User: What surface does this nanobody cover on its target, a VWA domain-containing protein from unclassified Chloroflexota?

Target: MGHPSLGLPPADRTAGHPRAAARLRAERHRLAPLALEASVRLAPAFAARYSEVDMRRFLRDLDRHIEQLARALETDEDGFVTNYGEWLVPVYRRRGVPMRDFIVLLGGLRDAVLTVLPSEDVTVTRRLIERWAGRLKHHGRLPGDHQGNRIVRFFWKGAGFADDSVV

Starting nanobody: EVQLVESGGGLVQAGGSLRLSCAASGFISSISVRYWYRQAPGKEREWVAAISGGGETYYADSVKGRFTISRDNSKNTVYLQMNSLKPEDTAVYYCNVLDIVSIDRLYKYWGQGTQVTVSS

Backbone model:
Amino acid sequence: MGHPSLGLPPADRTAGHPRAAARLRAERHRLAPLALEASVRLAPAFAARYSEVDMRRFLRDLDRHIEQLARALETDEDGFVTNYGEWLVPVYRRRGVPMRDFIVLLGGLRDAVLTVLPSEDVTVTRRLIERWAGRLKHHGRLPGDHQGNRIVRFFWKGAGFADDSVV
Amino acid sequence: EVQLVESGGGLVQAGGSLRLSCAASGFISSISVRYWYRQAPGKEREWVAAISGGGETYYADSVKGRFTISRDNSKNTVYLQMNSLKPEDTAVYYCNVLDIVSIDRLYKYWGQGTQVTVSS
Repeated sequence: MGHPSLGLPPADRTAGHPRAAARLRAERHRLAPLALEASVRLAPAFAARYSEVDMRRFLRDLDRHIEQLARALETDEDGFVTNYGEWLVPVYRRRGVPMRDFIVLLGGLRDAVLTVLPSEDVTVTRRLIERWAGRLKHHGRLPGDHQGNRIVRFFWKGAGFADDSVV
Repeated sequence: EVQLVESGGGLVQAGGSLRLSCAASGFISSISVRYWYRQAPGKEREWVAAISGGGETYYADSVKGRFTISRDNSKNTVYLQMNSLKPEDTAVYYCNVLDIVSIDRLYKYWGQGTQVTVSS
């Protein structure tokens, strides 16, 4: 039972965060550019390592990450990191993107998405993205490639990365 | 179309100063980010300084306090004032513009470079 002077019950965390998801989708066309700009600001040397074509691919990737984050906020926050996030590790490695650069992209994503979220959803969203970055730091320390779960990799193949005409 | 031309490089003694300029020909959005990078022979290109569309400045630790980046949007030009130069600042200095306009429009331009040589 909530305190009467507050006037509202506590948030039901088992029901997800559909308002946050709606905000991300409403803003997605400007969020991906903001996220890439923030990534470059966080690690300015990042821009020197990548061509214009590569940067356009990152822009499209971030747009897809935003939609998957919105889905996670609606329904399955843990699946975002353990399934979608893990599936992307071999994808980025095959493109020649080391985990340290992927972590920079996640930092830019975090900074951008937090600018549009309701205050009650900032903490959960920051934690999701920072958990993902933490998993990538672990992958970056391991020798060799990590290919991710084969079932997860199959499931997320349709997440829109195949629509990127860049090889 | 858009071309970046660096100037102001040269030979200077340690402790001296140089001012680099990078002029753009063609349209670059006001929100684009301007960079200076440098590359010494046999080394990887490294970032030196950045200035955002809003005028916020950032510096690599190795140049902080000695170098100042600035921009003049009316002349489509970015500058790098380099003071207290050291022999390890010797490099070709490159201007770079990253222009992220929208989800479908991103441009990345490099200048040809200008040589800075700091003698001991």

Model: It covers a mostly helical face, where the target's nonpolar P33, L36, V40, P44, M55 and L59 lie among the charged E37, R41, E52, R56 and D63. The binder's CDR3 reaches across much of this face, while its CDR1, CDR2 and framework meet the stretch from V40 to A48. Numbering is sequential along each chain, with no antibody scheme. All structures and outcomes here come from computation, not from measurement.

User: The first step is I100V+I103F in CDR3. The binder's I100 rests on the target's P33, L36 and E37, and I103 on L59 and D63. What happens?

Model: The pair is predicted to bind more weakly, so the starting design stays. V100 keeps P33 and meets L59 but loses L36 and E37, F103 shifts to H29 and P33, and the binder's L106 loses L59. The loop seems to fit less well, though either mutation could be responsible.

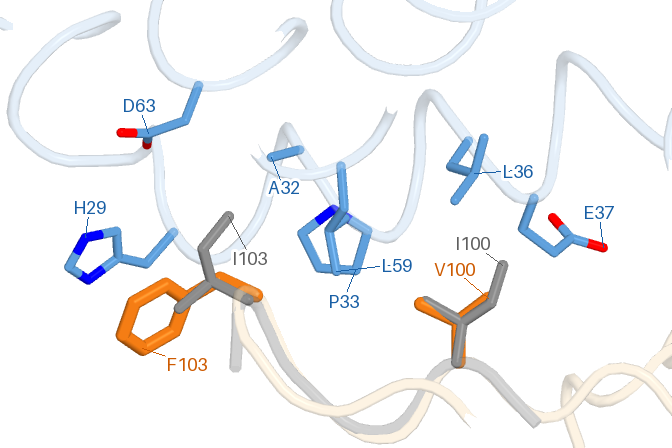
I100V+I103F near the target's H29, P33, L36, E37, L59 and D63, with old side chains gray, new ones orange and target residues blue. Dashes in these pictures mark polar contacts in a single prediction; the text counts only contacts that most of the models share.

User: What about I31L in CDR1, where the isoleucine only grazes the target's E37?

Model: This is predicted to bind more tightly and becomes the best design so far. L31 lies against the target's P33, L34 and E37. Elsewhere, the binder's Y35 gains A47 and its S52 gains R41. Leucine branches farther from the backbone, which probably helps it reach this nonpolar patch.

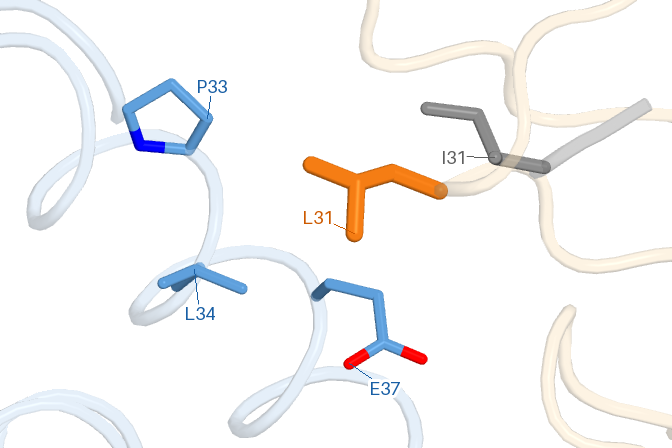
I31L beside the target's P33, L34 and E37.

User: Next is Y107D in CDR3. The tyrosine brushes the target's E52 and R56.

Model: Predicted binding is weaker, and Y107 stays. D107 forms a salt bridge with R56 but also sits close to the negative E52. Repulsion there may outweigh the attraction.

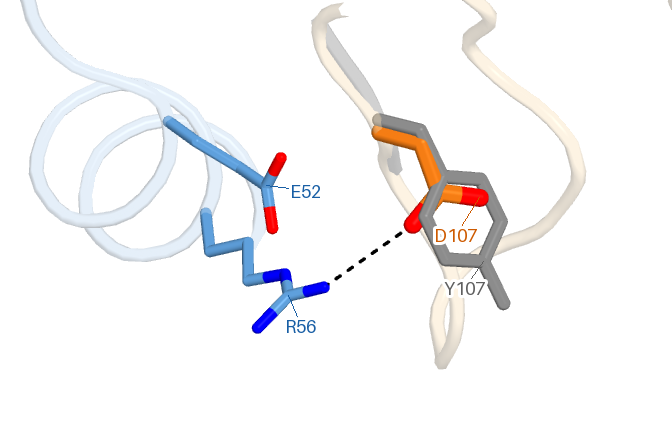
Y107D with the target's E52 and R56.

User: How does Y35V fare? This CDR1 tyrosine leans on the target's A47.

Model: Predicted binding is about the same, so it is not adopted. V35 hardly reaches P44, and the binder's F-free CDR2 loses the contact between Y58 and P44. However, the binder's V33 gains E37, A50 gains P44, and Y37 hydrogen-bonds to the P44 backbone. These neighbours may make up for the missing ring.

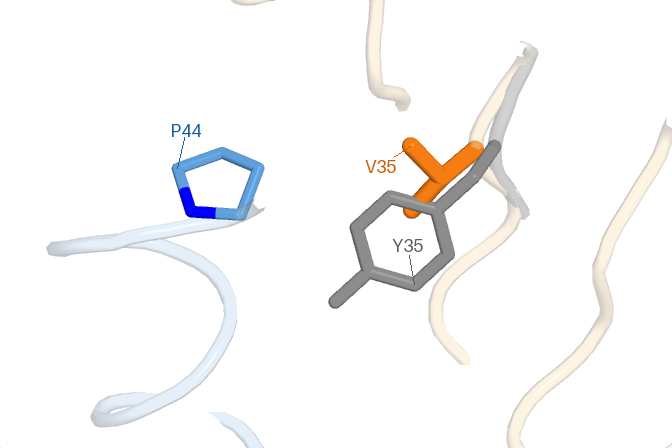
Y35V near the target's P44, with the old binder laid onto the new pose.

User: And Y35K+Y107N, replacing the tyrosine on the target's A47 and the one skimming E52 and R56?

Model: The variant is predicted to bind far more weakly and is dropped. It has no reliable modelled placement, so its contacts are unknown. A lysine charge amid the target's nonpolar residues is a plausible cause, but the effect of Y107N cannot be separated out.

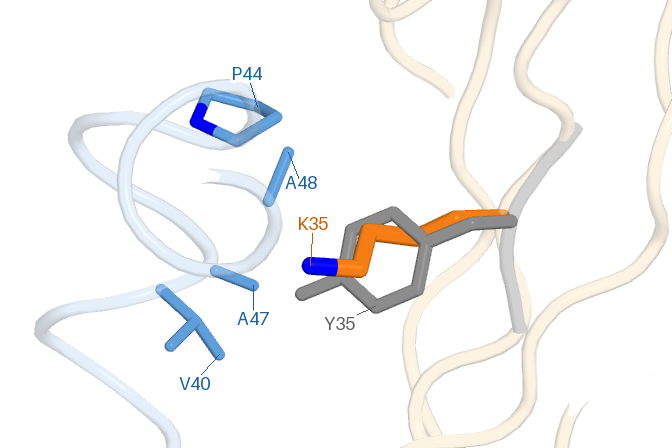
Y35K near the target's V40, P44, A47 and A48, with the variant laid onto the earlier design's pose.

User: What does S102A do? This CDR3 serine lightly touches the target's P33 and L59.

Model: It brings a large drop in predicted binding, so S102 stays. Alanine makes the same faint contacts, which leaves the result unexplained. The serine hydroxyl might support the loop's shape, but that is a guess.

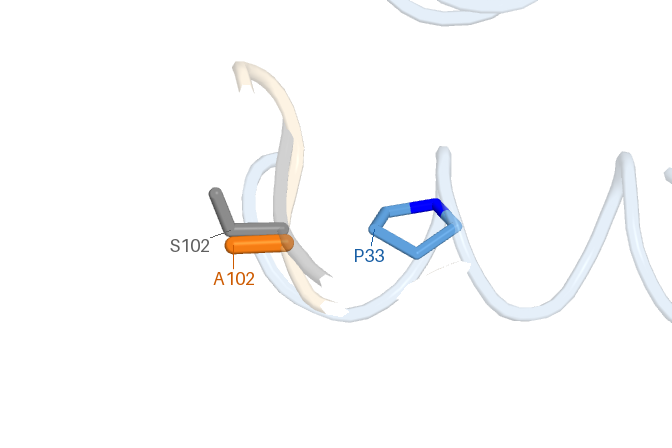
S102A beside the target's P33.

User: In CDR2, Y58 sits against the target's R41 and P44. What comes of Y58F?

Model: Tighter binding is predicted, and F58 joins L31 in the best design so far. The ring keeps R41 and P44, while the binder's L98 loses V40, so the contacts don't explain the gain. Possibly a ring without a hydroxyl is easier to bury against the proline and the arginine's carbon chain.

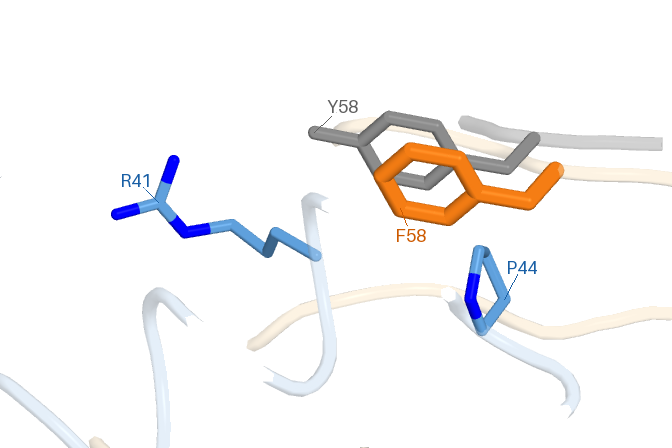
Y58F with the target's R41 and P44.

User: Now I103V+Y107H. Here the binder's I103 contacts the target's D63, and Y107 grazes E52 and R56.

Model: The prediction is essentially unchanged, and neither mutation is kept. V103 retains D63 and adds H29, while H107 stays in faint contact with E52 and R56. Both positions appear to have some leeway.

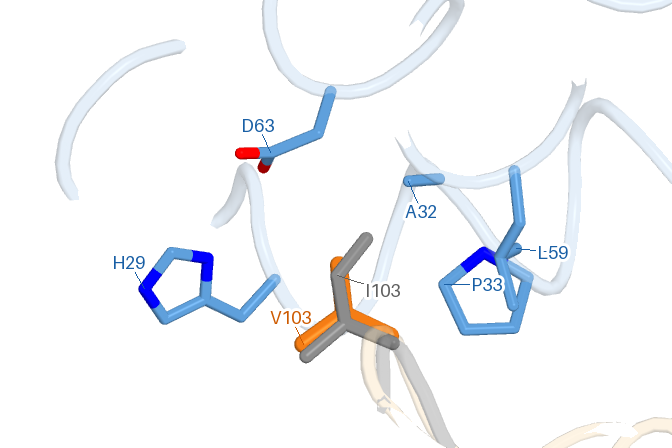
I103V near the target's H29, A32, P33, L59 and D63.

User: What about L98R, at the CDR3 leucine resting on the target's M55?

Model: This is predicted to bind much more weakly, so L98 stays. No trustworthy arrangement of the complex emerges. The likely problem is a long, charged side chain where leucine covers a nonpolar surface.

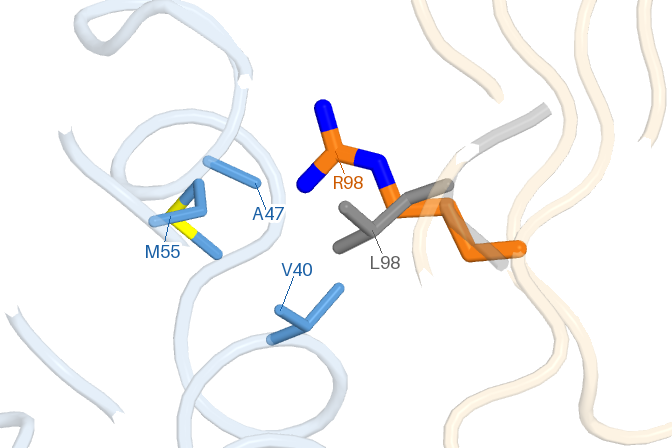
L98R near the target's V40, A47 and M55.

User: And I100K? The binder's isoleucine lies against the target's P33, L36 and E37.

Model: Predicted binding falls sharply, and the mutation is discarded. The variant's position on the target is too uncertain to read contacts from. Although lysine could in principle pair with E37, the site probably needs nonpolar bulk against P33 and L36.

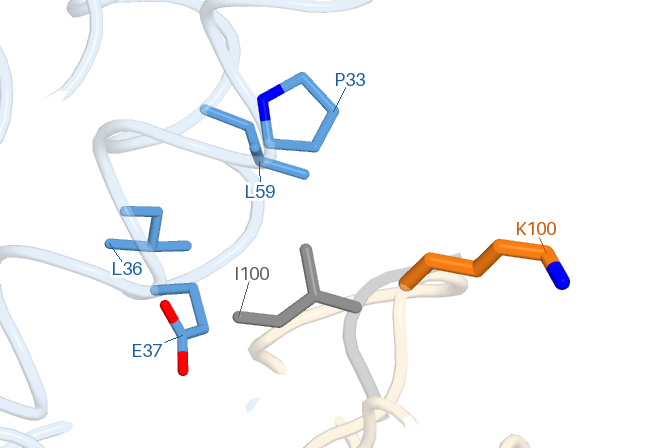
I100K near the target's P33, L36, E37 and L59, with the variant laid onto the earlier design's pose.

User: The next step is V33F+D99N. The binder's V33 in CDR1 touches the target's V40, and D99 in CDR3 has no lasting contact with the target.

Model: Together they are predicted to bind more tightly, and both enter the best design so far. F33 spans E37, V40 and R41, while N99 still makes no consistent contact. The binder's Y35 now rests on P44 and hydrogen-bonds to its backbone, and L98 regains V40. The ring's wider coverage may help, as may removing a negative charge, but neither mutation is tested alone.

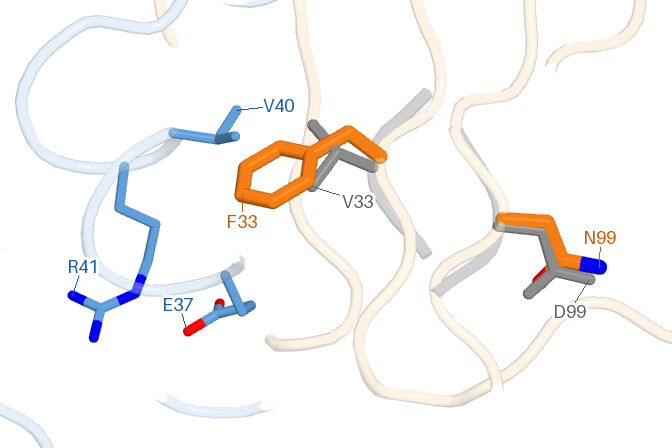
V33F+D99N with the target's E37, V40 and R41.

User: What about I103L+Y107H? The binder's I103 now meets the target's L59 and D63, and Y107 still skims E52 and R56.

Model: Predicted binding stays about level, so the pair is left out. L103 keeps L59 and D63 and adds R60, while H107 presses against E52 and hydrogen-bonds to R56. Such polar contacts may do little more than replace contacts with water.

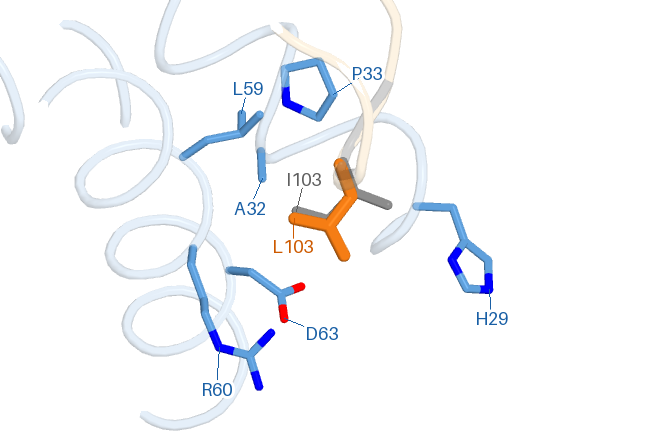
I103L near the target's H29, A32, P33, L59, R60 and D63.

User: And I103L alone, replacing the same isoleucine on the target's L59 and D63?

Model: There is no clear change in predicted binding, and I103 remains. Leucine touches the same residues, so the two side chains seem interchangeable here. This also suggests that Y107H adds little in the previous step.

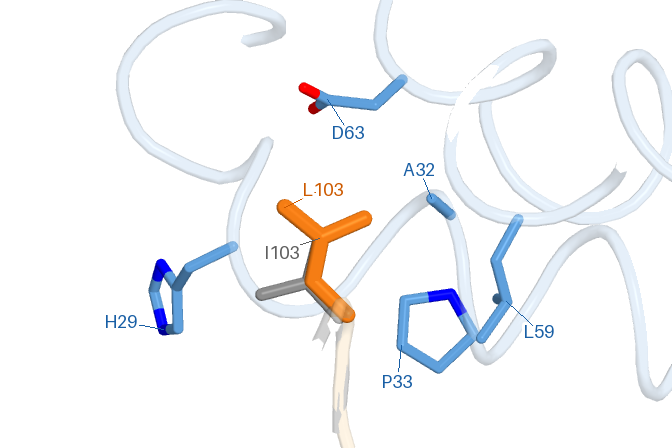
I103L with the target's H29, A32, P33, L59 and D63.

User: How does I100W do, in place of the isoleucine on the target's P33, L36 and E37?

Model: It is predicted to bind far more weakly, so I100 stays. W100 keeps P33 and E37 but loses L36. The binder's Y35 also loses A47, and L106 no longer lies against R56. The bulky ring probably disturbs the fit. Since the valine and lysine variants also fall short in the predictions, both shape and nonpolar character seem to matter.

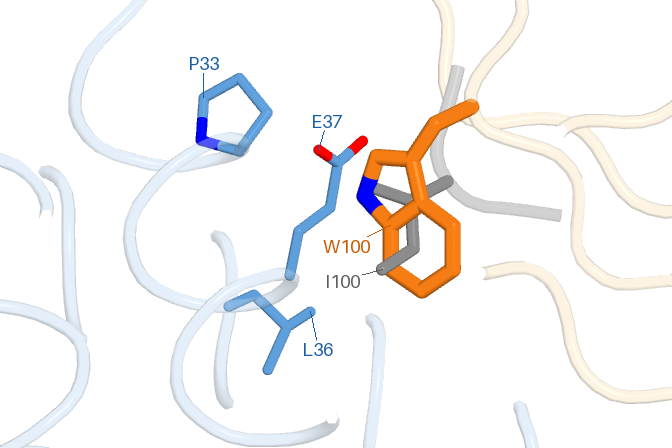
I100W beside the target's P33, L36 and E37.

User: What about S52F+L106R? The binder's S52 in CDR2 brushes the target's E37 and R41. L106 in CDR3 rests on M55, R56 and L59, and its backbone hydrogen-bonds to R56.

Model: Much weaker binding is predicted, and neither is kept. F52 meets V40 and R41, but R106 only grazes the target's E52 and R56. The binder's Y107 gains contact and a backbone hydrogen bond with E52, while Y35 loses A47 and I103 loses L59 and D63. Losing leucine's nonpolar contacts may dislodge CDR3, though S52F could contribute too.

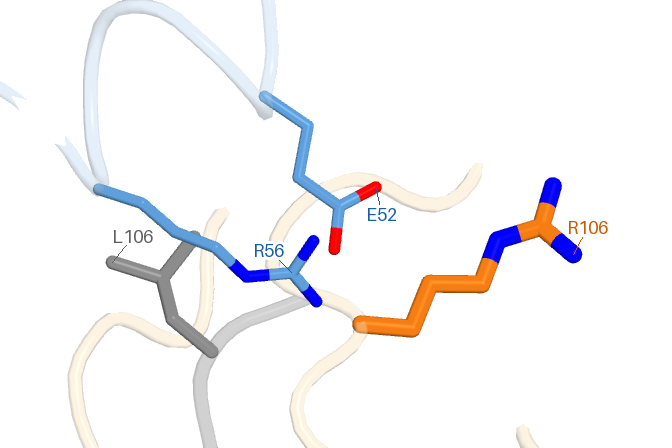
L106R near the target's E52 and R56, with the old binder laid onto the new pose.

User: Which design is best overall?

Model: The one carrying I31L+V33F+Y58F+D99N. It is predicted to bind far more tightly than the start, and its interface is modelled with confidence.

Final nanobody: EVQLVESGGGLVQAGGSLRLSCAASGFISSLSFRYWYRQAPGKEREWVAAISGGGETFYADSVKGRFTISRDNSKNTVYLQMNSLKPEDTAVYYCNVLNIVSIDRLYKYWGQGTQVTVSS

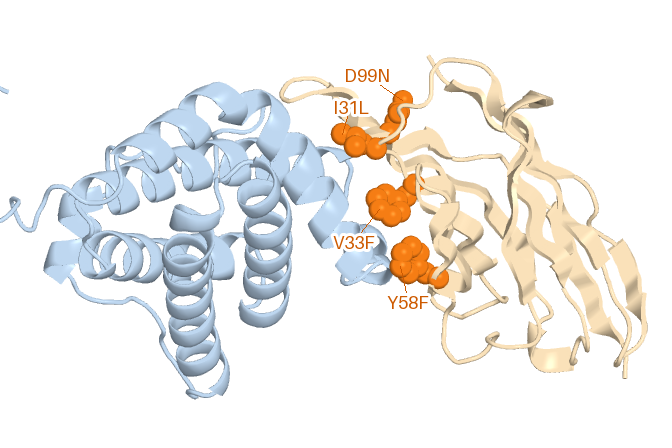
The whole final complex, with the target pale blue, the binder pale orange and side chains that differ from the start as orange spheres.

User: So what does this target want from a binder?

Model: The predictions favor nonpolar side chains that fit its helices closely. In the binder's CDR3, that means L98 on the target's V40 and M55, I100 on P33, L36 and E37, and L106 on M55, R56 and L59. Position 103 takes isoleucine or leucine against L59 and D63, and serine is preferred to alanine at 102.

In the other loops, they favor the binder's L31 against the target's P33 and L34, and F58 on R41 and P44. F33 across E37, V40 and R41 is supported only together with N99, and position 35 accepts tyrosine or valine. The binder's Y37 and W47 cover the target's A48, P44 and A45, and K108 hydrogen-bonds to A47, Y50 and E52, but these positions are never varied.

The predictions argue against arginine at binder position 98, lysine or tryptophan at 100, and aspartate at 107 beside the target's E52. Positive charges at 35 and 106 are also suspect, though each appears only alongside another mutation.